Researcher: The starting design is a 94-residue minibinder against a bacterial helix-turn-helix transcriptional regulator.

Target: MAQQEYMAGMLRLLILNELSRGEGYGYGIAKGIQERSGGDLTVRPESLYPVLHRMEQEGLLSCKWIEADNGRPRKVYRLTKKGQGRWEKGRVQFTKQAQGALKAIGADLEPGSAGS

Starting binder: SSEEKKKKIVKVIRTLIKRLKEIEKDNKEKGIDDLELDTLNDDQYDEIAGWLSYLKDLLDEAGITLSSVKDEAGVDEYEFDKLVSMLNKLFGPQ

Backbone model:
């Protein structure tokens, strides 16, 4: 249970971060997370879409429908003002928690990661 | 109107079923027998998830269930079960 809640919180922050860089659609968001993490984070689409839907219901994201090629719909997400605030605070909080967790398991980052 | 919303939903269902059948046929030619979200390639997934998300939003906006339009859409039992399964995987049960 705690691991699932932690992973969900990380995914939500990663979604907020991707959308802080511009609007995006579901598959593009998943791809962006993977690429920006250097391939270290793989987001399965089945995990992503339920989280996007919930974040929209919470008012963190808004969306619009765009007609893609051949008339198919594509749902484009963007951060709301509430979502932007959540991202800014969440980034700081997550960084502190992640650094604490790494220290606790003895996996401190290599030189250069903290500007040392 | 309510009737216009319902007609739109029926059209989206029919389009989604047509695309799923085409994908299933193409995938079987490549040796992929199962039609599931996790057996789709990236382009197929993006398309199908898009259609499913659109259908979900239309159903929610209209306040109706997929089952209420099953007969009008001409969806057989297999097709209906597939749509429900995929919607549940993406959005959870309502």
């Amino acid at each position: 249970m705690a691991q699932q809640e932690y992973m969900a919180g990380m995914l939500r922050l990663l979604i907020l971060n991707e959308l802080s860089r511009g609007e995006g659609y579901g598959y593009g968001i998943a791809k962006g997370i993977q690429e920006r993490s250097g391939g270290d984070l793989t987001v399965r689409p089945e995990s992503l879409y339920p989280v996007l839907h919930r974040m929209e219901q919470e008012g963190l994201l808004s969306c619009k429908w765009i007609e893609a090629d051949n008339g198919r719909p594509r749902k484009v997400y963007r951060l709301t003002k509430k979502g932007q605030g959540r991202w800014e605070k969440g980034r700081v909080q997550f960084t502190k928690q992640a650094q604490g967790a790494l220290k606790a398991i003895g996996a401190d980052l290599e030189p250069g990661s903290a500007g040392s | 109107s309510s009737e216009e919303k319902k007609k739109k939903i029926v059209k989206v269902i029919r389009t989604l079923i047509k695309r799923l059948k085409e994908i299933e046929k193409d995938n079987k030619e490549k040796g992929i027998d199962d039609l599931e979200l996790d057996t789709l390639n990236d382009d197929q997934y993006d398309e199908i998830a898009g259609w499913l998300s659109y259908l979900k939003d239309l159903l929610d906006e209209a306040g109706i269930t997929l089952s209420s339009v099953k007969d009008e859409a001409g969806v057989d039992e297999y097709e209906f079960d597939k749509l429900v399964s995929m919607l549940n995987k993406l959005f959870g049960p309502q």

How does it sit?

Modeller: Mostly on its second helix. Binder D42 and D46 lie against target Y27, binder Y45 and A49 against target Y49, and binder E47 and W51 against target R72. Binder S53, Y54 and D57 gather around target W65. From the fourth helix, L90 and F91 reach target Y49 and H53, respectively. All structures and binding changes here are computed, not measured.

Researcher: Hypothetically, would D46S make binding worse or better?

Modeller: Far worse, by prediction. Binder D46 forms salt bridges with target R72 and R74 and rests against target Y25 and Y27. With serine, the binder has no reliable placement, suggesting that this design depends on that charge pairing. The starting sequence remains the working design.

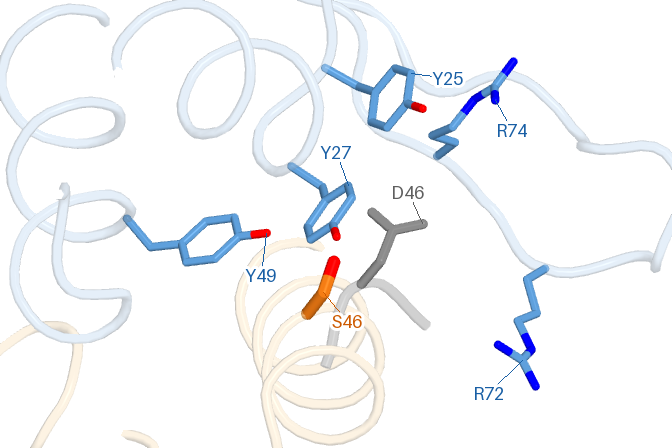
D46S near target Y25, Y27, Y49, R72 and R74, with the old side chain gray, the new one orange and target residues blue. Throughout, dashed lines are the polar contacts of just the one model drawn; some don't hold up in repeat predictions, and the text doesn't count them.

Researcher: Are G50D and S53F together likely to make the binder stickier?

Modeller: Yes, predicted stickier. In helix 2, G50 only grazes target W65 and P73, whereas D50 forms salt bridges with target R72 and R74. Binder F53 keeps serine's contact with target W65 and adds target Y49. Charge pairing and aromatic packing may both help, but this trial cannot separate them. Both mutations enter the working design.

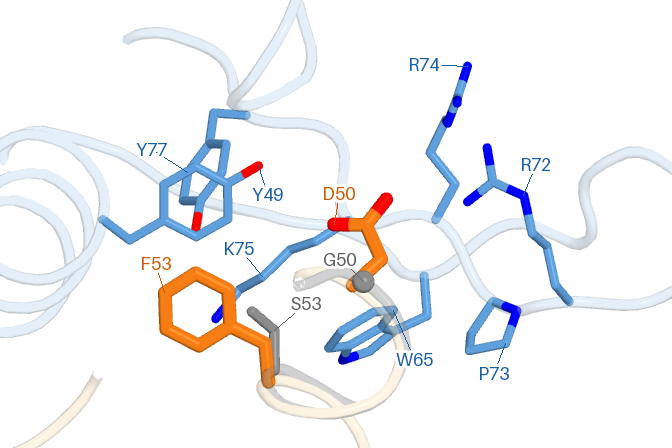
G50D and S53F among target Y49, W65, R72, P73 and R74.

Researcher: Should F53Y with D57F be adopted or avoided?

Modeller: Neither in particular; the pair is predicted to be about neutral. Binder Y53 adds contact with target H53. F57 lies against target W65, giving up aspartate's hydrogen bond to it and salt bridge with target K75. Binder Y45 also loses target Y49. Gains and losses may cancel, and neither mutation is kept.

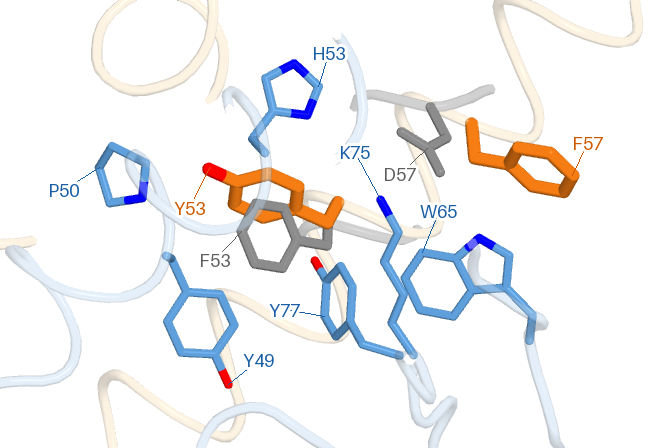
F53Y and D57F beside target Y49, H53, W65 and K75.

Researcher: Does D50Y push affinity up or down, in your opinion?

Modeller: Sharply down, in the model. Tyrosine cannot replace binder D50's salt bridges with target R72 and R74, and no dependable complex emerges. Lost charge, added bulk or both could be responsible. D50 stays.

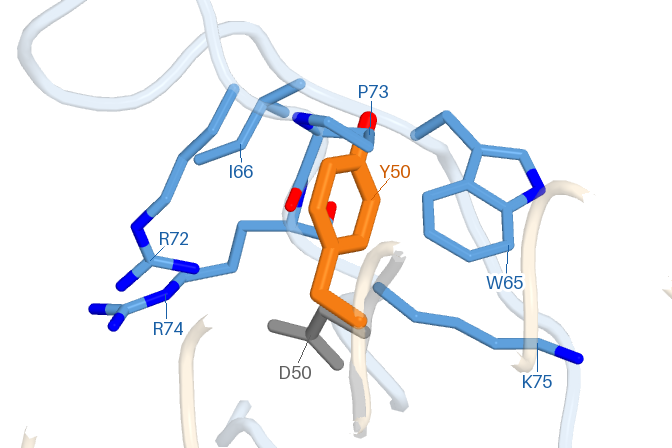
D50Y laid onto the earlier design's pose, near target W65, R72, R74 and K75.

Researcher: Would L90I make binding worse or better?

Modeller: Neither, by prediction. Both side chains reach from helix 4 to target Y49, so these similar hydrophobic residues seem interchangeable here. Extra packing elsewhere, of binder D50 against target R72 and binder D57 against target W65, brings no evident benefit. L90 stays.

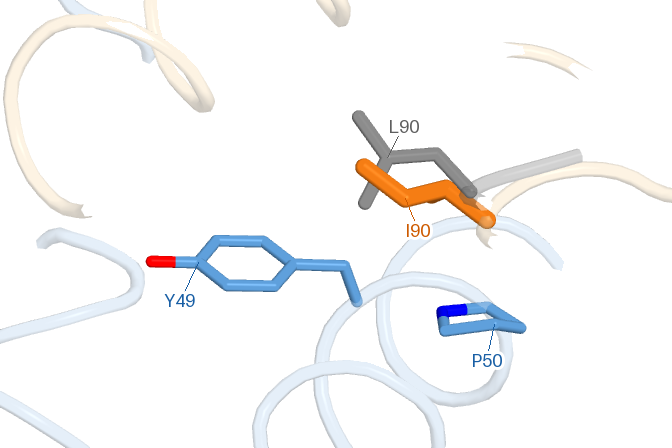
L90I beside target Y49 and P50.

Researcher: Is L90P likely to make the binder stickier?

Modeller: No, predicted binding is about unchanged. Proline gives up leucine's contact with target Y49 and only brushes target P50, while binder D50 loses its salt bridge with target R74 and meets target W65. Tolerance of a residue that often disrupts helices suggests position 90 contributes little. The mutation is not kept.

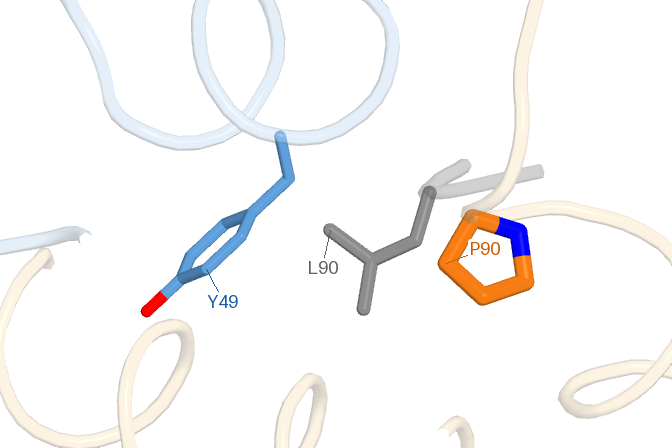
L90P beside target Y49.

Researcher: Should E47D be adopted or avoided?

Modeller: Avoided, as predicted binding drops. Either acid touches target R72 from helix 2, though aspartate is a carbon shorter. Elsewhere, binder F53 loses target W65, while binder D50 and D57 gain packing. The shorter reach may shift the helix unfavorably. E47 stays.

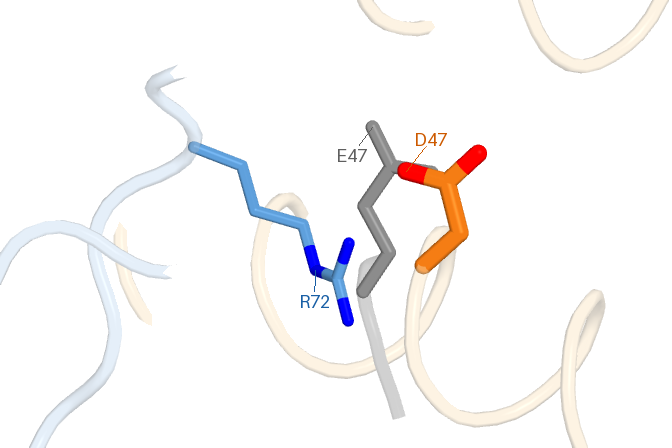
E47D beside target R72.

Researcher: Which way does D57W push affinity?

Modeller: Down, in the model. Binder D57 hydrogen-bonds to target W65 and pairs with target K75. Tryptophan simply leans on W65, and binder F53 loses its contact with that ring. A large aromatic seems a poor exchange for those polar interactions, so D57 stays.

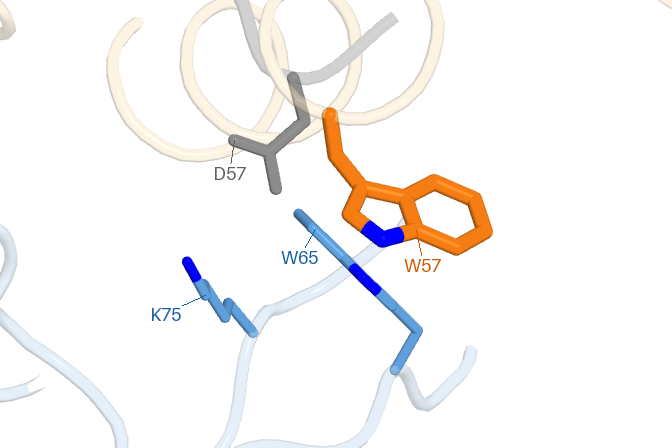
D57W beside target W65 and K75.

Researcher: Hypothetically, would E36D worsen binding or improve it?

Modeller: Improve it, by prediction. This binder loop position makes no lasting target contact with either acid. Binder D50 gains a hydrogen bond to the backbone of target K75, so the effect may be indirect, but the contacts don't establish a cause. E36D joins the working design.

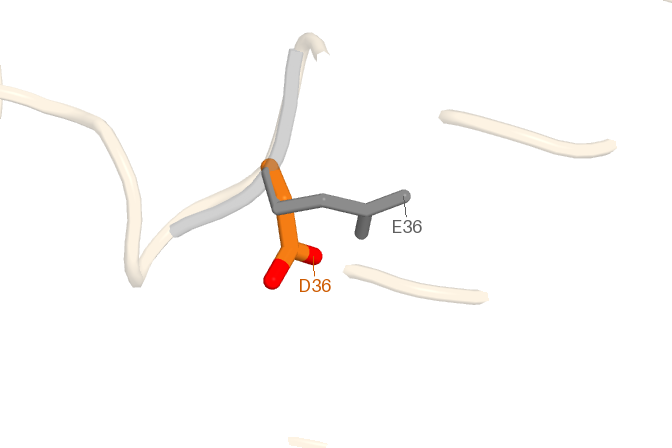
E36D with the old binder laid onto the new pose and no target residue close enough to draw.

Researcher: Is E47P likely to make the binder stickier?

Modeller: No, it is predicted to be less sticky. Proline touches target R72, as glutamate does, but lacks its charge and may distort helix 2. Despite some new packing elsewhere, binder D50 loses its hydrogen bond to target K75, and binder F53 loses target W65. E47 stays.

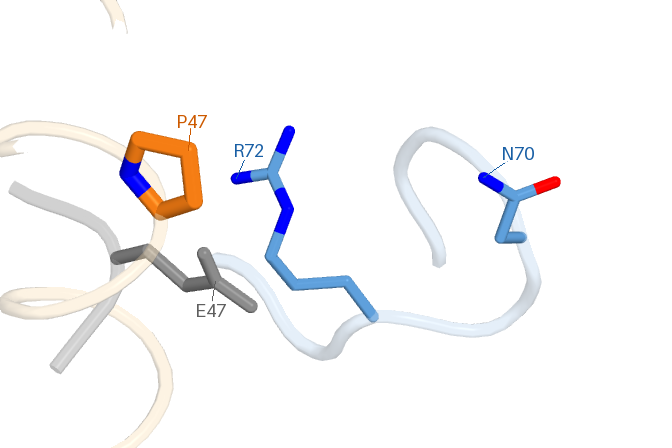
E47P beside target N70 and R72.

Researcher: Should E47D with Y54R be adopted or avoided?

Modeller: Avoided; predicted binding falls steeply. Beforehand, binder E47 meets target R72, and binder Y54 covers target W65 and P73. Afterward, the binder cannot be placed with confidence. Arginine may suit this positively charged neighborhood poorly, but E47D was already unfavorable alone, so Y54R's share is uncertain. Neither is kept.

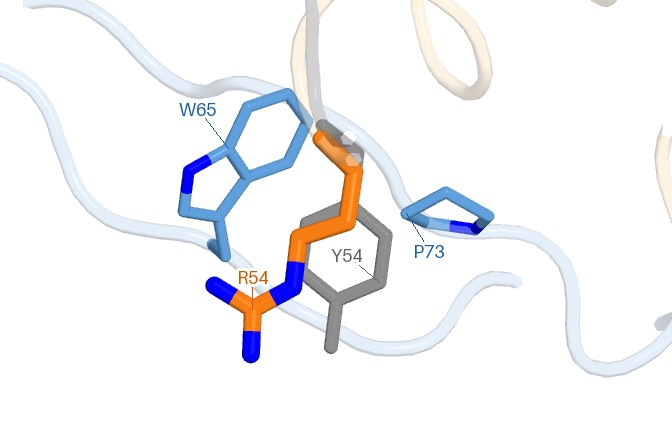
Y54R laid onto the earlier design's pose, beside target W65 and P73.

Researcher: I'd welcome your view on whether D50G moves affinity up or down.

Modeller: Far down, in the model. Restoring glycine removes the salt bridge with target R74 and the hydrogen bond to target K75's backbone, leaving a faint touch on target W65. A salt bridge gained between binder D57 and target K75 doesn't compensate. Since F53 is still present, this trial shows that D50 matters in its own right, and it stays.

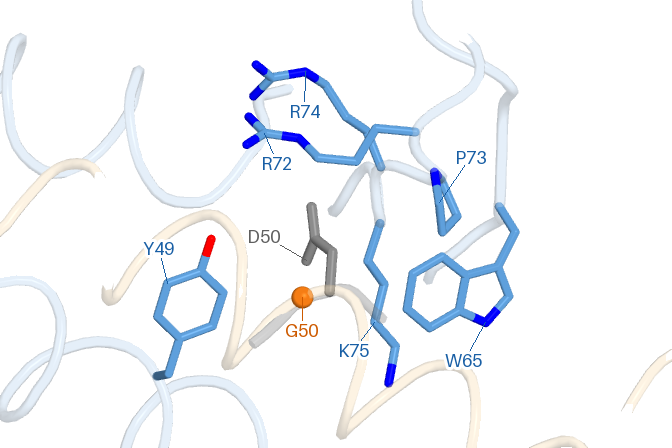
D50G among target W65, R72, P73, R74 and K75.

Researcher: Would D46S make the present working design bind worse or better?

Modeller: Better, by prediction. Serine gives up the salt bridges with target R72 and R74 and a hydrogen bond to target Y49, and nestles against target Y27 and Y49. Binder D50 and F53 also lose contacts, so the gain has no obvious explanation in the contacts. The same mutation was very damaging at the start; with D36, D50 and F53 now present, the charge at 46 may be dispensable. S46 is carried forward.

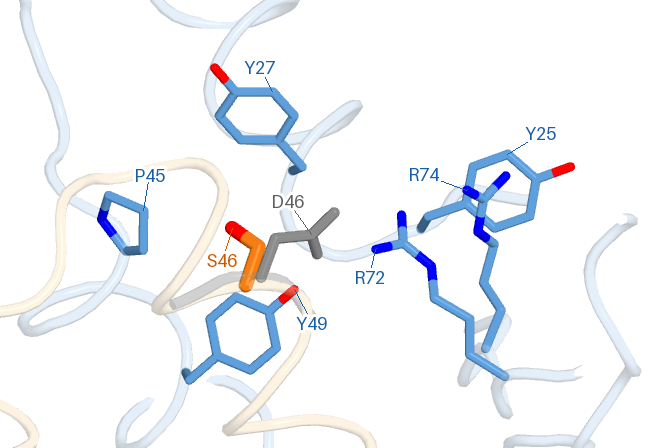
D46S among target Y27, Y49, R72 and R74.

Researcher: Is F91Y likely to make the binder stickier?

Modeller: No, expect about the same binding. Either ring reaches from helix 4 to target H53, so the hydroxyl appears to add little. Binder D50 regains contacts with target R74 and K75, and binder D42 with target Y27, without a clear benefit. F91 stays.

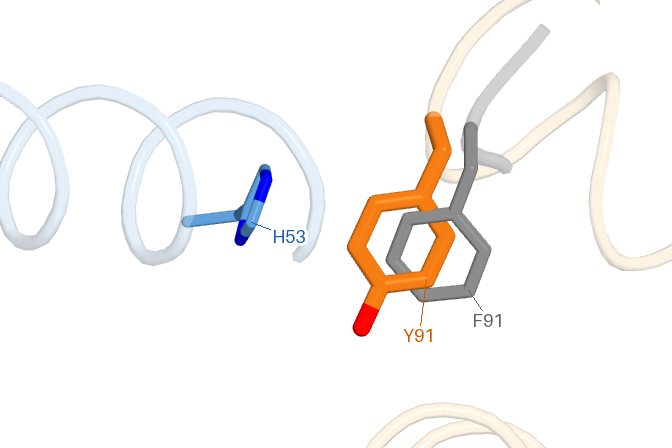
F91Y beside target H53.

Researcher: Should S46N be adopted or avoided?

Modeller: Avoided, since modelled binding weakens. Binder S46 fits against target Y27 and Y49. Asparagine instead meets target P45, with its backbone hydrogen-bonding to target Y49 and R72. Binder D50 gains polar contacts too, so added contacts are no guarantee of improvement. Serine's compact fit against the tyrosines may matter more, and it stays.

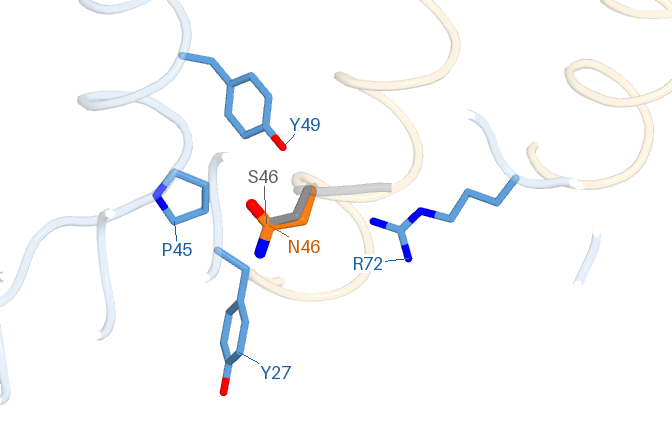
S46N among target Y27, P45, Y49 and R72.

Researcher: Do D43F and D50S together push affinity up or down?

Modeller: A long way down, in the model. In helix 2, D43 hydrogen-bonds to target Y27, while phenylalanine finds no consistent partner. Binder D50 by now only skims the target, and serine there hydrogen-bonds to target P73's backbone. Losing negative charge near the target's arginines would fit the other trials at 50, but either mutation could contribute. Neither is kept.

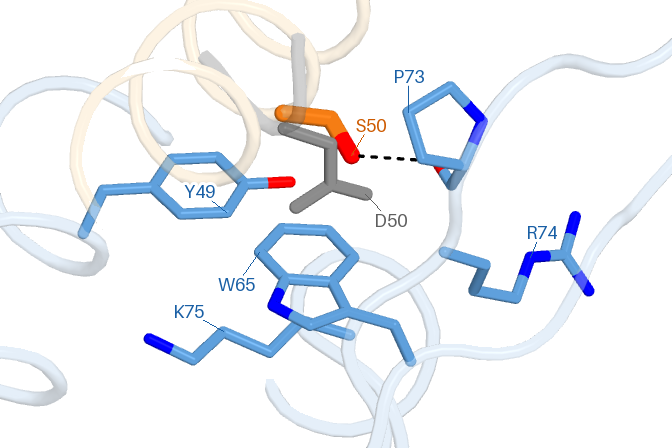
D50S among target Y49, W65, P73, R74 and K75.

Researcher: Hypothetically, would Y45H make binding worse or better?

Modeller: Far worse, by prediction. Binder Y45 lies across target P45, E46 and Y49. Histidine keeps P45 and E46 but loses Y49, and binder S46 trades its packing against Y49 for a hydrogen bond. The smaller, more polar ring probably covers this patch less well. Y45 stays.

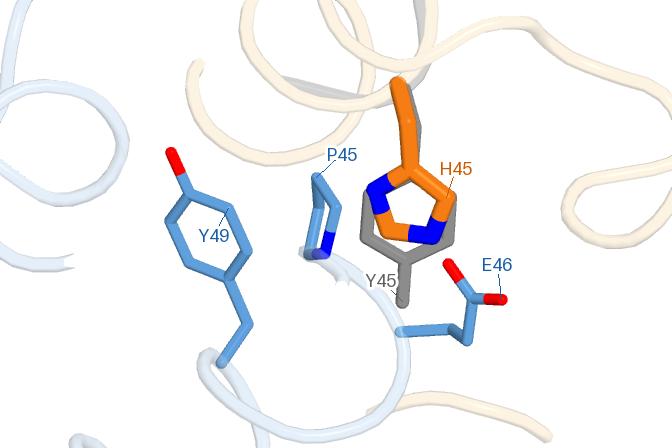
Y45H beside target P45, E46 and Y49.

Researcher: Which design comes out best overall?

Modeller: The one carrying E36D, D46S, G50D and S53F. It is predicted to bind far better than the start, with a confidently modelled interface.

Final binder: SSEEKKKKIVKVIRTLIKRLKEIEKDNKEKGIDDLDLDTLNDDQYSEIADWLFYLKDLLDEAGITLSSVKDEAGVDEYEFDKLVSMLNKLFGPQ

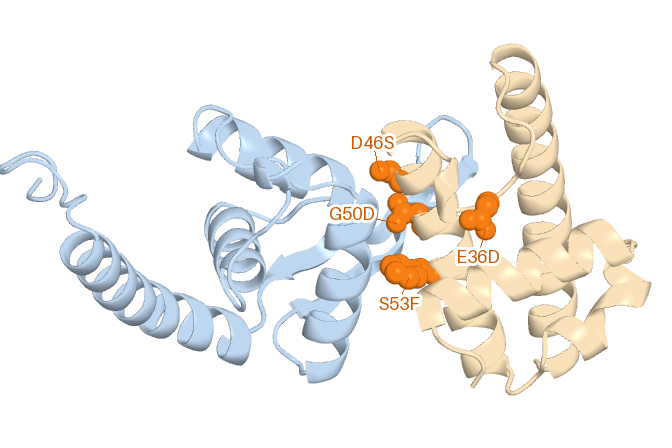
The whole final complex, with the target pale blue, the binder pale orange and side chains that differ from the start as orange spheres.

Researcher: What does this target want from a binder?

Modeller: The predictions favor a second helix that combines aromatic packing with well-placed acids. Binder Y45 covers target P45 and Y49, and binder F53 spans target Y49, H53 and W65. Binder W51 and Y54 adjoin target P73, though the individual contributions of 51, 53 and 54 are not isolated.

Facing the target's basic stretch of R72, R74 and K75, the favored binder residues are glutamate at 47 and aspartate at 50, even though the latter's final contacts are light. Binder D57 and D43 supply hydrogen bonds to target W65 and Y27, respectively. Aspartate is preferred at loop position 36 for unclear reasons, and a small serine at 46 is favored only in the design that already has the other retained mutations. Binder positions 90 and 91 tolerate the substitutions tried.

The predictions argue against removing the acid at binder position 50, and against histidine at 45, asparagine at 46, aspartate or proline at 47, and tryptophan at 57. Phenylalanine at 43 and arginine at 54 are suspect too, though each appears only alongside another mutation.